# Minibinder mutants against a dirigent-like protein from Streptomycetaceae

Target sequence: MIKAHSRGLGLRAASACAAAAMLAVGLGAATPAVAQDRGHGGHGRGEYTVAVALVEQPPVFGDPNSMKPGDVLLFEEPAVDPGDGHQIGDSLTRVQLLEGGSYLLDCTVRLADGNLVFSGGEEFAHMEHSTFAVTGGTERFSGAHGQVDITLTTINGAASDLLTFHLRR

Starting binder sequence: EFALWAIFQMLREILREFKLEGDFPDKFSEKLKIGDSEYDIDLFKIDDGYEVKVTEYKNGKKVSEETFELKLN

In silico complex, binder last:
């Protein structure tokens, strides 16, 4: 669990962990999504962006303190509006550790009006800014493809990951 | 090695804090205890990120040391 975090981050890490746990329980997963469909006038028609933050949680499967190459962690995390932190959905993530500081990731973000799915391999060296391929979606996002950029952020004091989907229809 | 995920999670927390404060120091150090091991984690600013040195101690004795890079792009 995250209890292995350093003393130097204790004030914020402890508060963020407590806040994240209360946030996940208190808001529920079924709030309508406020997907910001922003057209990109510079590249052509059908391009749009969706921004979602995932609030970090302990894994629901796997032991983060005792992992070997090949081992898997599974996560269930609230998806929130990056602007105000209200919950707009949730997410399901699998991370599989590889040797040499790399990993495989699959994630499904579940919003009220559809799912977005992305996957790929990445490096821990890119932990501040990672990229993955958008492999599909459902409902409103049916036929979606493109990429997602993931950066580190903090939403209302809670450690979070900002997902910026760059999509085409 | 068995502690890699925990160390990477702490590094994410450190970088998240640097971003929040808008301050990326030239040097930063922190400690992490996992089971019987204590880790000294040292960050040194380089051109495009940080060089990270992780030193493992058991019973006060150095048992390993690894270095890798983090990109900030």
């Amino acid at each position: 669990m995250i209890k292995a975090h350093s003393r130097g981050l204790g004030l914020r890490a402890a508060s963020a962990c407590a806040a994240a746990a209360m946030l996940a329980v208190g808001l529920g997963a079924a709030t309508p999504a406020v997907a910001q469909d922003r057209g990109h006038g510079g590249h052509g028609r059908g391009e749009y962006t969706v921004a979602v933050a995932l609030v970090e949680q302990p894994p629901v499967f796997g032991d983060p303190n005792s992992m070997k190459p090949g081992d898997v962690l599974l996560f269930e995390e609230p998806a929130v509006d990056p602007g105000d932190g209200h919950q707009i959905g949730d997410s399901l993530t699998r991370v599989q550790l590889l040797e040499g500081g790399s990993y495989l990731l699959d994630c499904t973000v579940r919003l009220a009006d559809g799912n977005l799915v992305f996957s790929g391999g990445e490096e821990f060296a890119h932990m501040e800014h990672s990229t993955f391929a958008v492999t599909g979606g459902t409902e409103r996002f049916s036929g979606a493809h493109g990429q997602v950029d993931i950066t580190l952020t903090t939403i209302n004091g809670a450690a979070s990951d900002l997902l910026t989907f760059h999509l085409r229809r | 090695e068995f502690a890699l995920w925990a160390i990477f999670q702490m590094l994410r927390e450190i970088l998240r804090e640097f971003k929040l404060e808008g301050d990326f120091p030239d040097k930063f150090s922190e400690k992490l205890k996992i089971g019987d091991s204590e880790y000294d984690i040292d960050l040194f600013k380089i051109d495009d990120g940080y060089e990270v040195k992780v030193t493992e101690y058991k019973n006060g004795k150095k048992v390993s040391e690894e270095t890798f890079e983090l990109k900030l792009n």

All structures and outcomes here come from computation, and none is an experimental measurement.

## 1. W5I, E17L, I34N, L70Y

This mutant scores far below the parent, the starting design. It has no reliable pose, so only the old contacts offer clues. Binder W5 fills a hydrophobic patch formed by target P64, M67, L73, F75, V95 and F124, which the smaller isoleucine probably cannot span. However, I34 also leaves its place against target A4 and N65, and L70 its place against M127, so the cause is not isolated. E17 has no lasting contact.

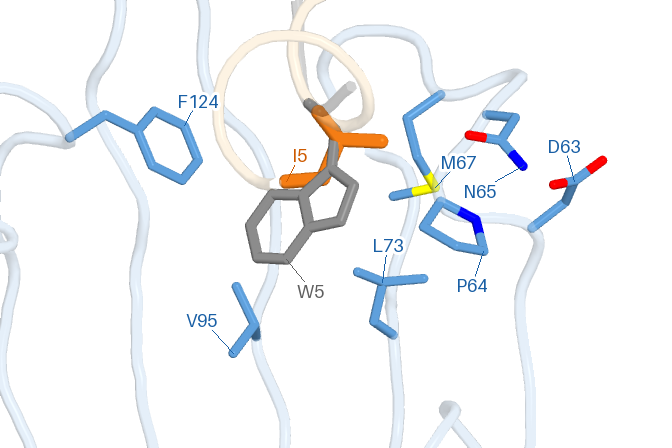
W5I near target P64, M67, L73, V95 and F124, with the old side chain gray, the new one orange and target residues blue. In every panel, a dashed line is a polar contact in that particular model; the text follows the consensus of the predictions, so the two can differ.

## 2. L20Q

L20Q scores level with the parent. The leucine, on the binder's helix, makes no consistent contact, while glutamine rests against target T154 in a shifted pose. The added contact brings no evident gain, and the parent stays.

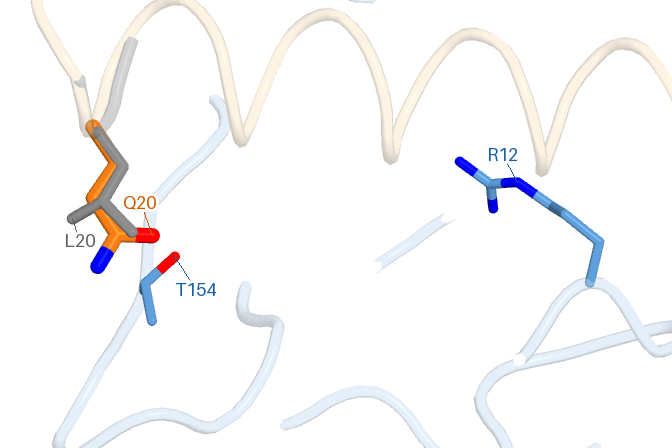
L20Q with target R12 and T154.

## 3. F8H, E13F, L32N, L70Y

The combination is computed to be highly unfavorable, with no dependable pose. In the parent, F8 lies against target F124 and M127, L70 against M127, and L32 against A4. All three become more polar, which may suit these nonpolar partners poorly. E13F removes a negative charge near target E56, but any benefit is hidden.

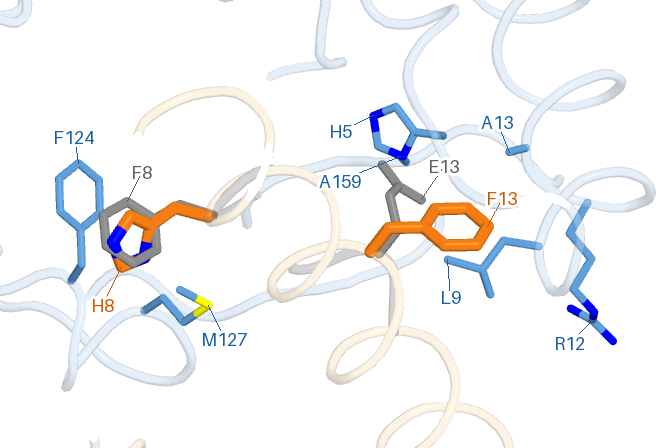
E13F and F8H laid onto the parent's pose, with target residues including R12, A13, F124 and M127.

## 4. K71R

The score is essentially unchanged by K71R, and the parent is kept. Both residues, on a binder strand, lie against target H126 and form a backbone-to-backbone hydrogen bond with A125. Arginine adds a hydrogen bond to H126 as the pose shifts, to no apparent advantage.

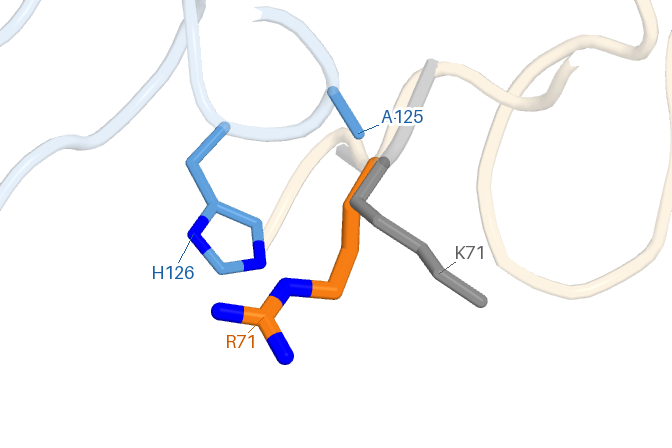
K71R with target A125 and H126.

## 5. R12H, E30V, I34Y, L70Y

By the score, this mutant is greatly inferior, and its placement is uncertain. Binder R12 normally forms salt bridges with target E56 and D161 while lying along M127 and L152. Histidine, shorter and mostly neutral, is unlikely to do both jobs. Larger rings also replace I34 and L70 and may contribute, whereas E30 only grazes target G8.

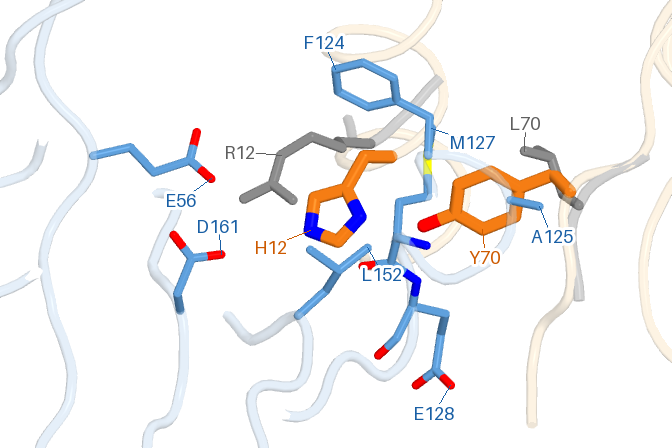
R12H and L70Y laid onto the parent's pose, with target E56, F124, M127, L152 and D161.

## 6. R16S

R16S alone drops the score far below the parent's and leaves no credible pose. From the binder's helix, R16 forms salt bridges with target E56 and D161, hydrogen-bonds to the backbone of T153 and S160, and contacts L152, T153 and A159. Serine has neither the charge nor the reach, which probably explains the loss. As the only mutation, it ties the outcome to this position.

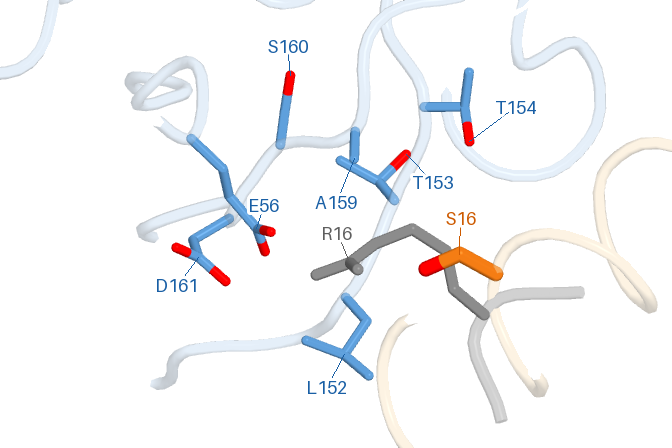
R16S with target E56, L152, T153, A159, S160 and D161.

## 7. F2Y, R12Y, L20Q, E69M

These four mutations are computed to be strongly unfavorable, and no pose can be trusted. Tyrosine at binder position 12 offers no positive charge to target E56 and D161, making it a plausible cause. F2Y alters a residue that touches target K68 and pairs with the backbone of M67. E69 merely brushes target A125, and L20Q is neutral on its own.

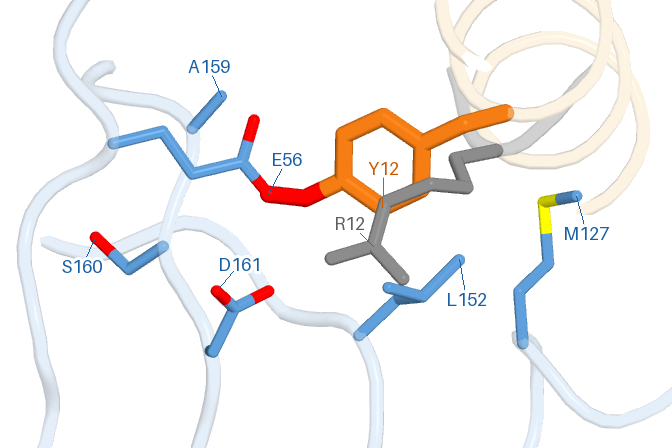
R12Y with target E56, M127, L152 and D161.

## 8. R12H, L15M, E21W, E69I

The mutant scores well below the parent, a large loss with no settled pose. Histidine again removes the charge that binder R12 presents to target E56 and D161. L15M also reshapes a contact with target M127, while E21 and E69 have little or no contact to lose. The repeated poor outcome casts suspicion on R12H without isolating it.

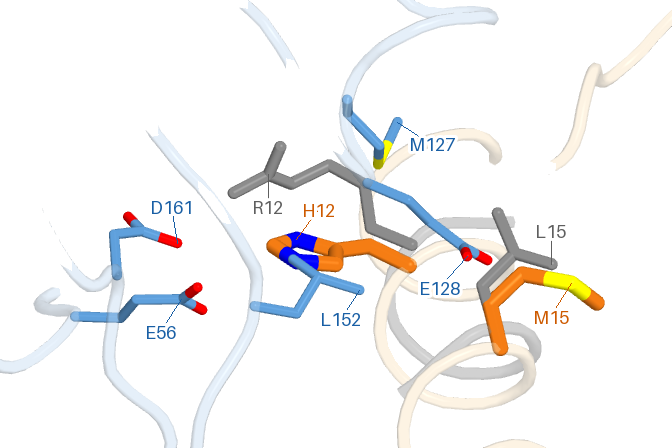
R12H and L15M with target E56, M127, L152 and D161.

## 9. A3N

A3N is superior by the score and becomes the parent. Alanine, in the binder's N-terminal loop, scarcely reaches target N65. Asparagine rests against it and hydrogen-bonds to its backbone, so a short amide seems well suited to this target loop. The pose shifts, costing the backbone hydrogen bond from binder F2 to target M67 and the contacts of W5 with F124 and R16 with T153. The gain evidently outweighs these losses.

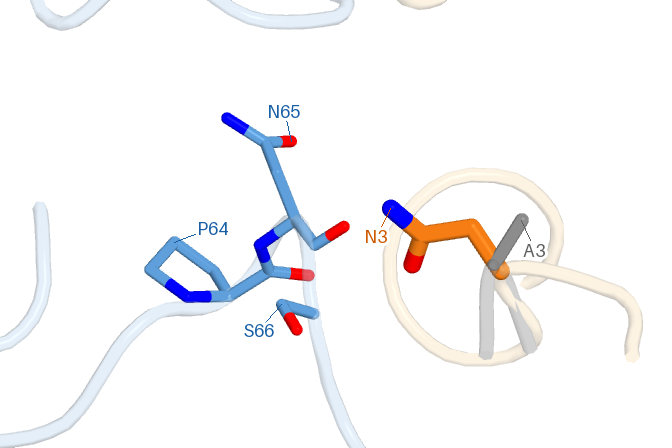
A3N with target P64, N65 and S66.

## 10. F8L, R12Q, E21T, K33R

This set is markedly inferior to the A3N parent by the score. Binder L8 still meets target F124 and M127, and Q12 still meets M127 and L152, but the salt bridges to E56 and D161 are gone. Binder N3 also loses its hydrogen bond to target N65, while E13 gains a contact with A14. T21 and R33 make no lasting contact. The missing charge at position 12 is a likely contributor, though not a proven one.

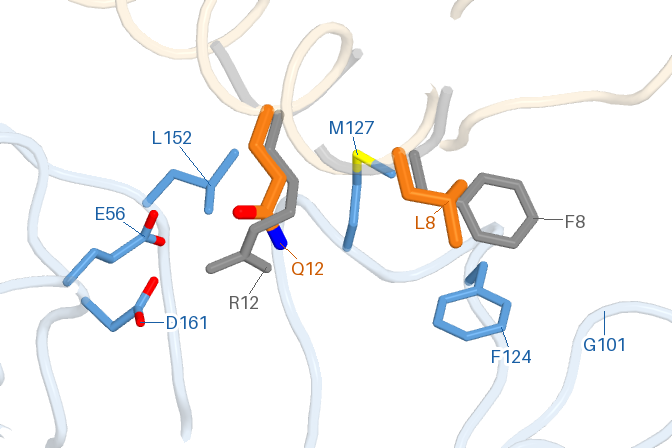
R12Q and F8L with target E56, F124, M127, L152 and D161.

## 11. A6V, E13D, I34V, K71I

This mutant scores above the parent and replaces it, carrying all four mutations forward with A3N. Binder V6 sits against target N65, which alanine only skims, and W5 regains its contact with F124. D13 still places a negative charge near target E56, and V34, like I34, hardly touches N65. I71 keeps the contact with H126 and the backbone hydrogen bond to A125. Closer packing around V6 and W5 may explain the gain, but no single mutation can be credited.

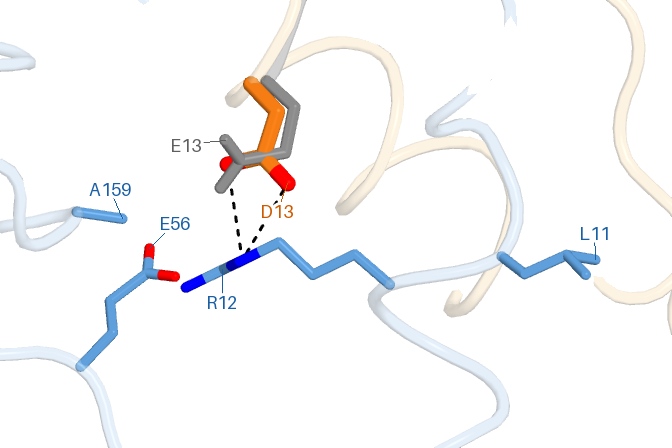
E13D with target L11, R12, E56 and A159.

## 12. F8W, Q9N, L11N, K19R

Against the new parent, these mutations are computed to be very unfavorable, leaving the pose unresolved. Binder F8 and L11 both cover target M127, so a bulkier ring and a polar amide may disrupt that packing. K19 forms a salt bridge with target E128 and a hydrogen bond to the L152 backbone, and arginine keeps the charge with a different shape. Q9 makes only a glancing contact with target E56.

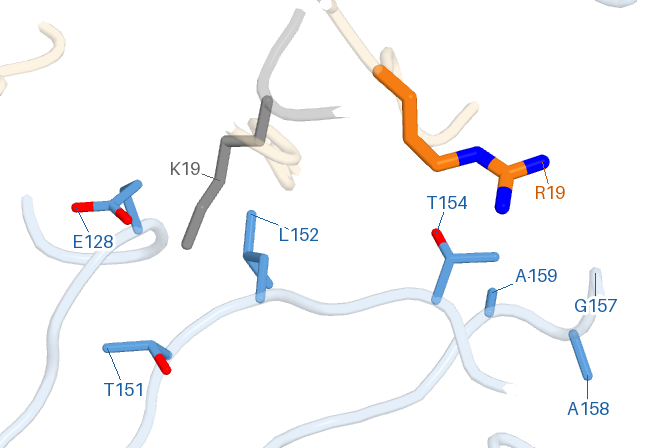
K19R laid onto the parent's pose, with target E128, T151, L152 and T154.

## 13. R12Y, K19Y, E21V, N73Q

The mutant scores far below the parent and cannot be placed reliably. The tyrosines remove two positive charges from the binder's helix, one facing target E56 and D161 and the other E128. This seems a likelier cause than the mutations of E21 and N73, which have no persistent contacts.

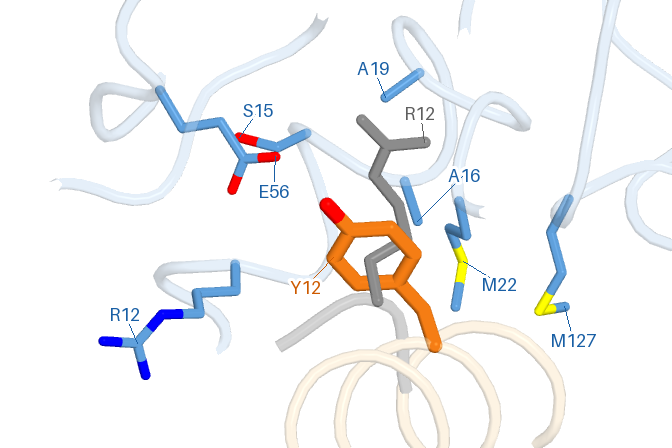
R12Y with target residues including R12, E56 and M127.

## 14. E1S, R12K, L70I, N73S

This mutant is comparable to the parent by the score and is not carried forward. Binder K12 keeps the contacts with target M127 and L152 but forms neither salt bridge, and N3 loses its packing against N65. I70 still meets M127, and S1 makes no stable contact. At the binder's C-terminus, S73 touches target H129 and hydrogen-bonds to it and to E128.

The salt bridges at position 12 are therefore not indispensable here. Lysine's positive charge may still suit the acidic surroundings, or the new S73 bonds may offset a loss.

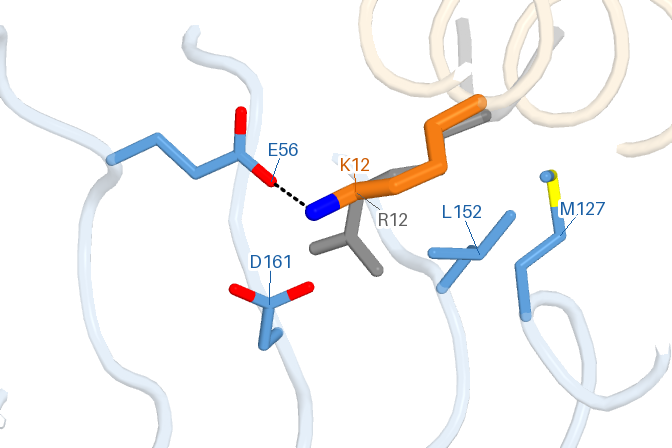
R12K with target E56, M127, L152 and D161.

## 15. Q9M

Q9M leaves the score about where it is, so the parent stands. The pose shifts, but methionine, like glutamine, only brushes target E56, suggesting that this helix position contributes little.

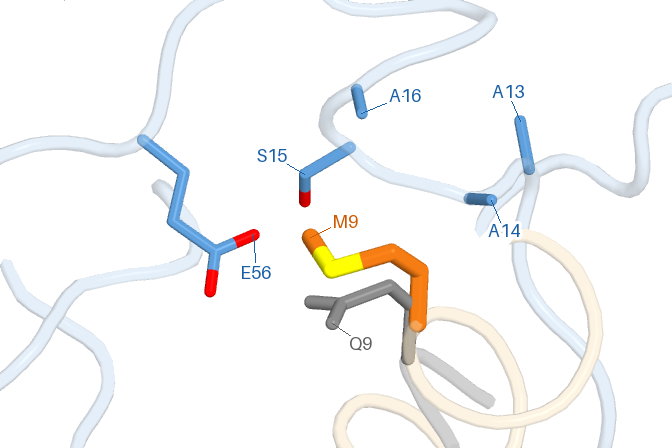
Q9M with target A13, A14, S15, A16 and E56.

## What the predictions favor

The best design is mutant 11, which carries A3N, A6V, E13D, I34V and K71I. It scores above the starting design, and its interface is predicted with confidence.

Final binder sequence: EFNLWVIFQMLRDILREFKLEGDFPDKFSEKLKVGDSEYDIDLFKIDDGYEVKVTEYKNGKKVSEETFELILN

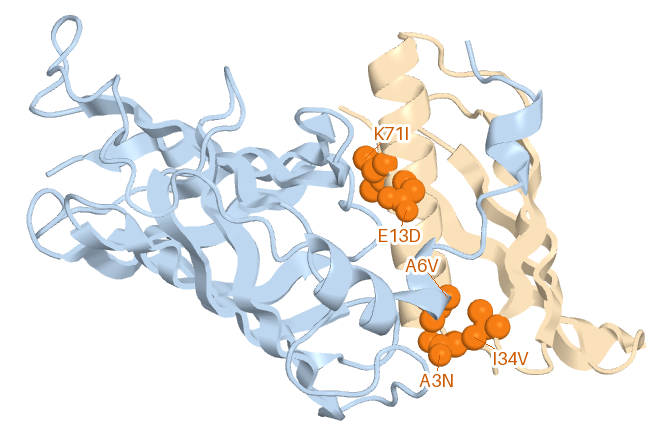
The final complex, with the target pale blue, the binder pale orange and side chains that differ from the start as orange spheres.

The predictions favor long, positive side chains on the binder's helix: R12 and R16 facing target E56 and D161, and K19 facing E128. The evidence is clearest for R16. At position 12, lysine is tolerated in one combination, while every mutant with histidine, tyrosine or glutamine scores far lower.

The best design also covers the target's hydrophobic surface, with W5 against P64, M67, L73, F75 and F124, and with F8, L11, L15 and L70 around M127. At the edges, the predictions favor asparagine at position 3 for the backbone of target N65, and are compatible with valine at 6 beside it. Position 71 keeps its backbone bond to target A125 as lysine, arginine or isoleucine.

The changes to avoid are serine at 16 and, probably, uncharged residues at 12. Shrinking W5, making the residues around target M127 polar and introducing L70Y are also suspect, although each appears only alongside other mutations.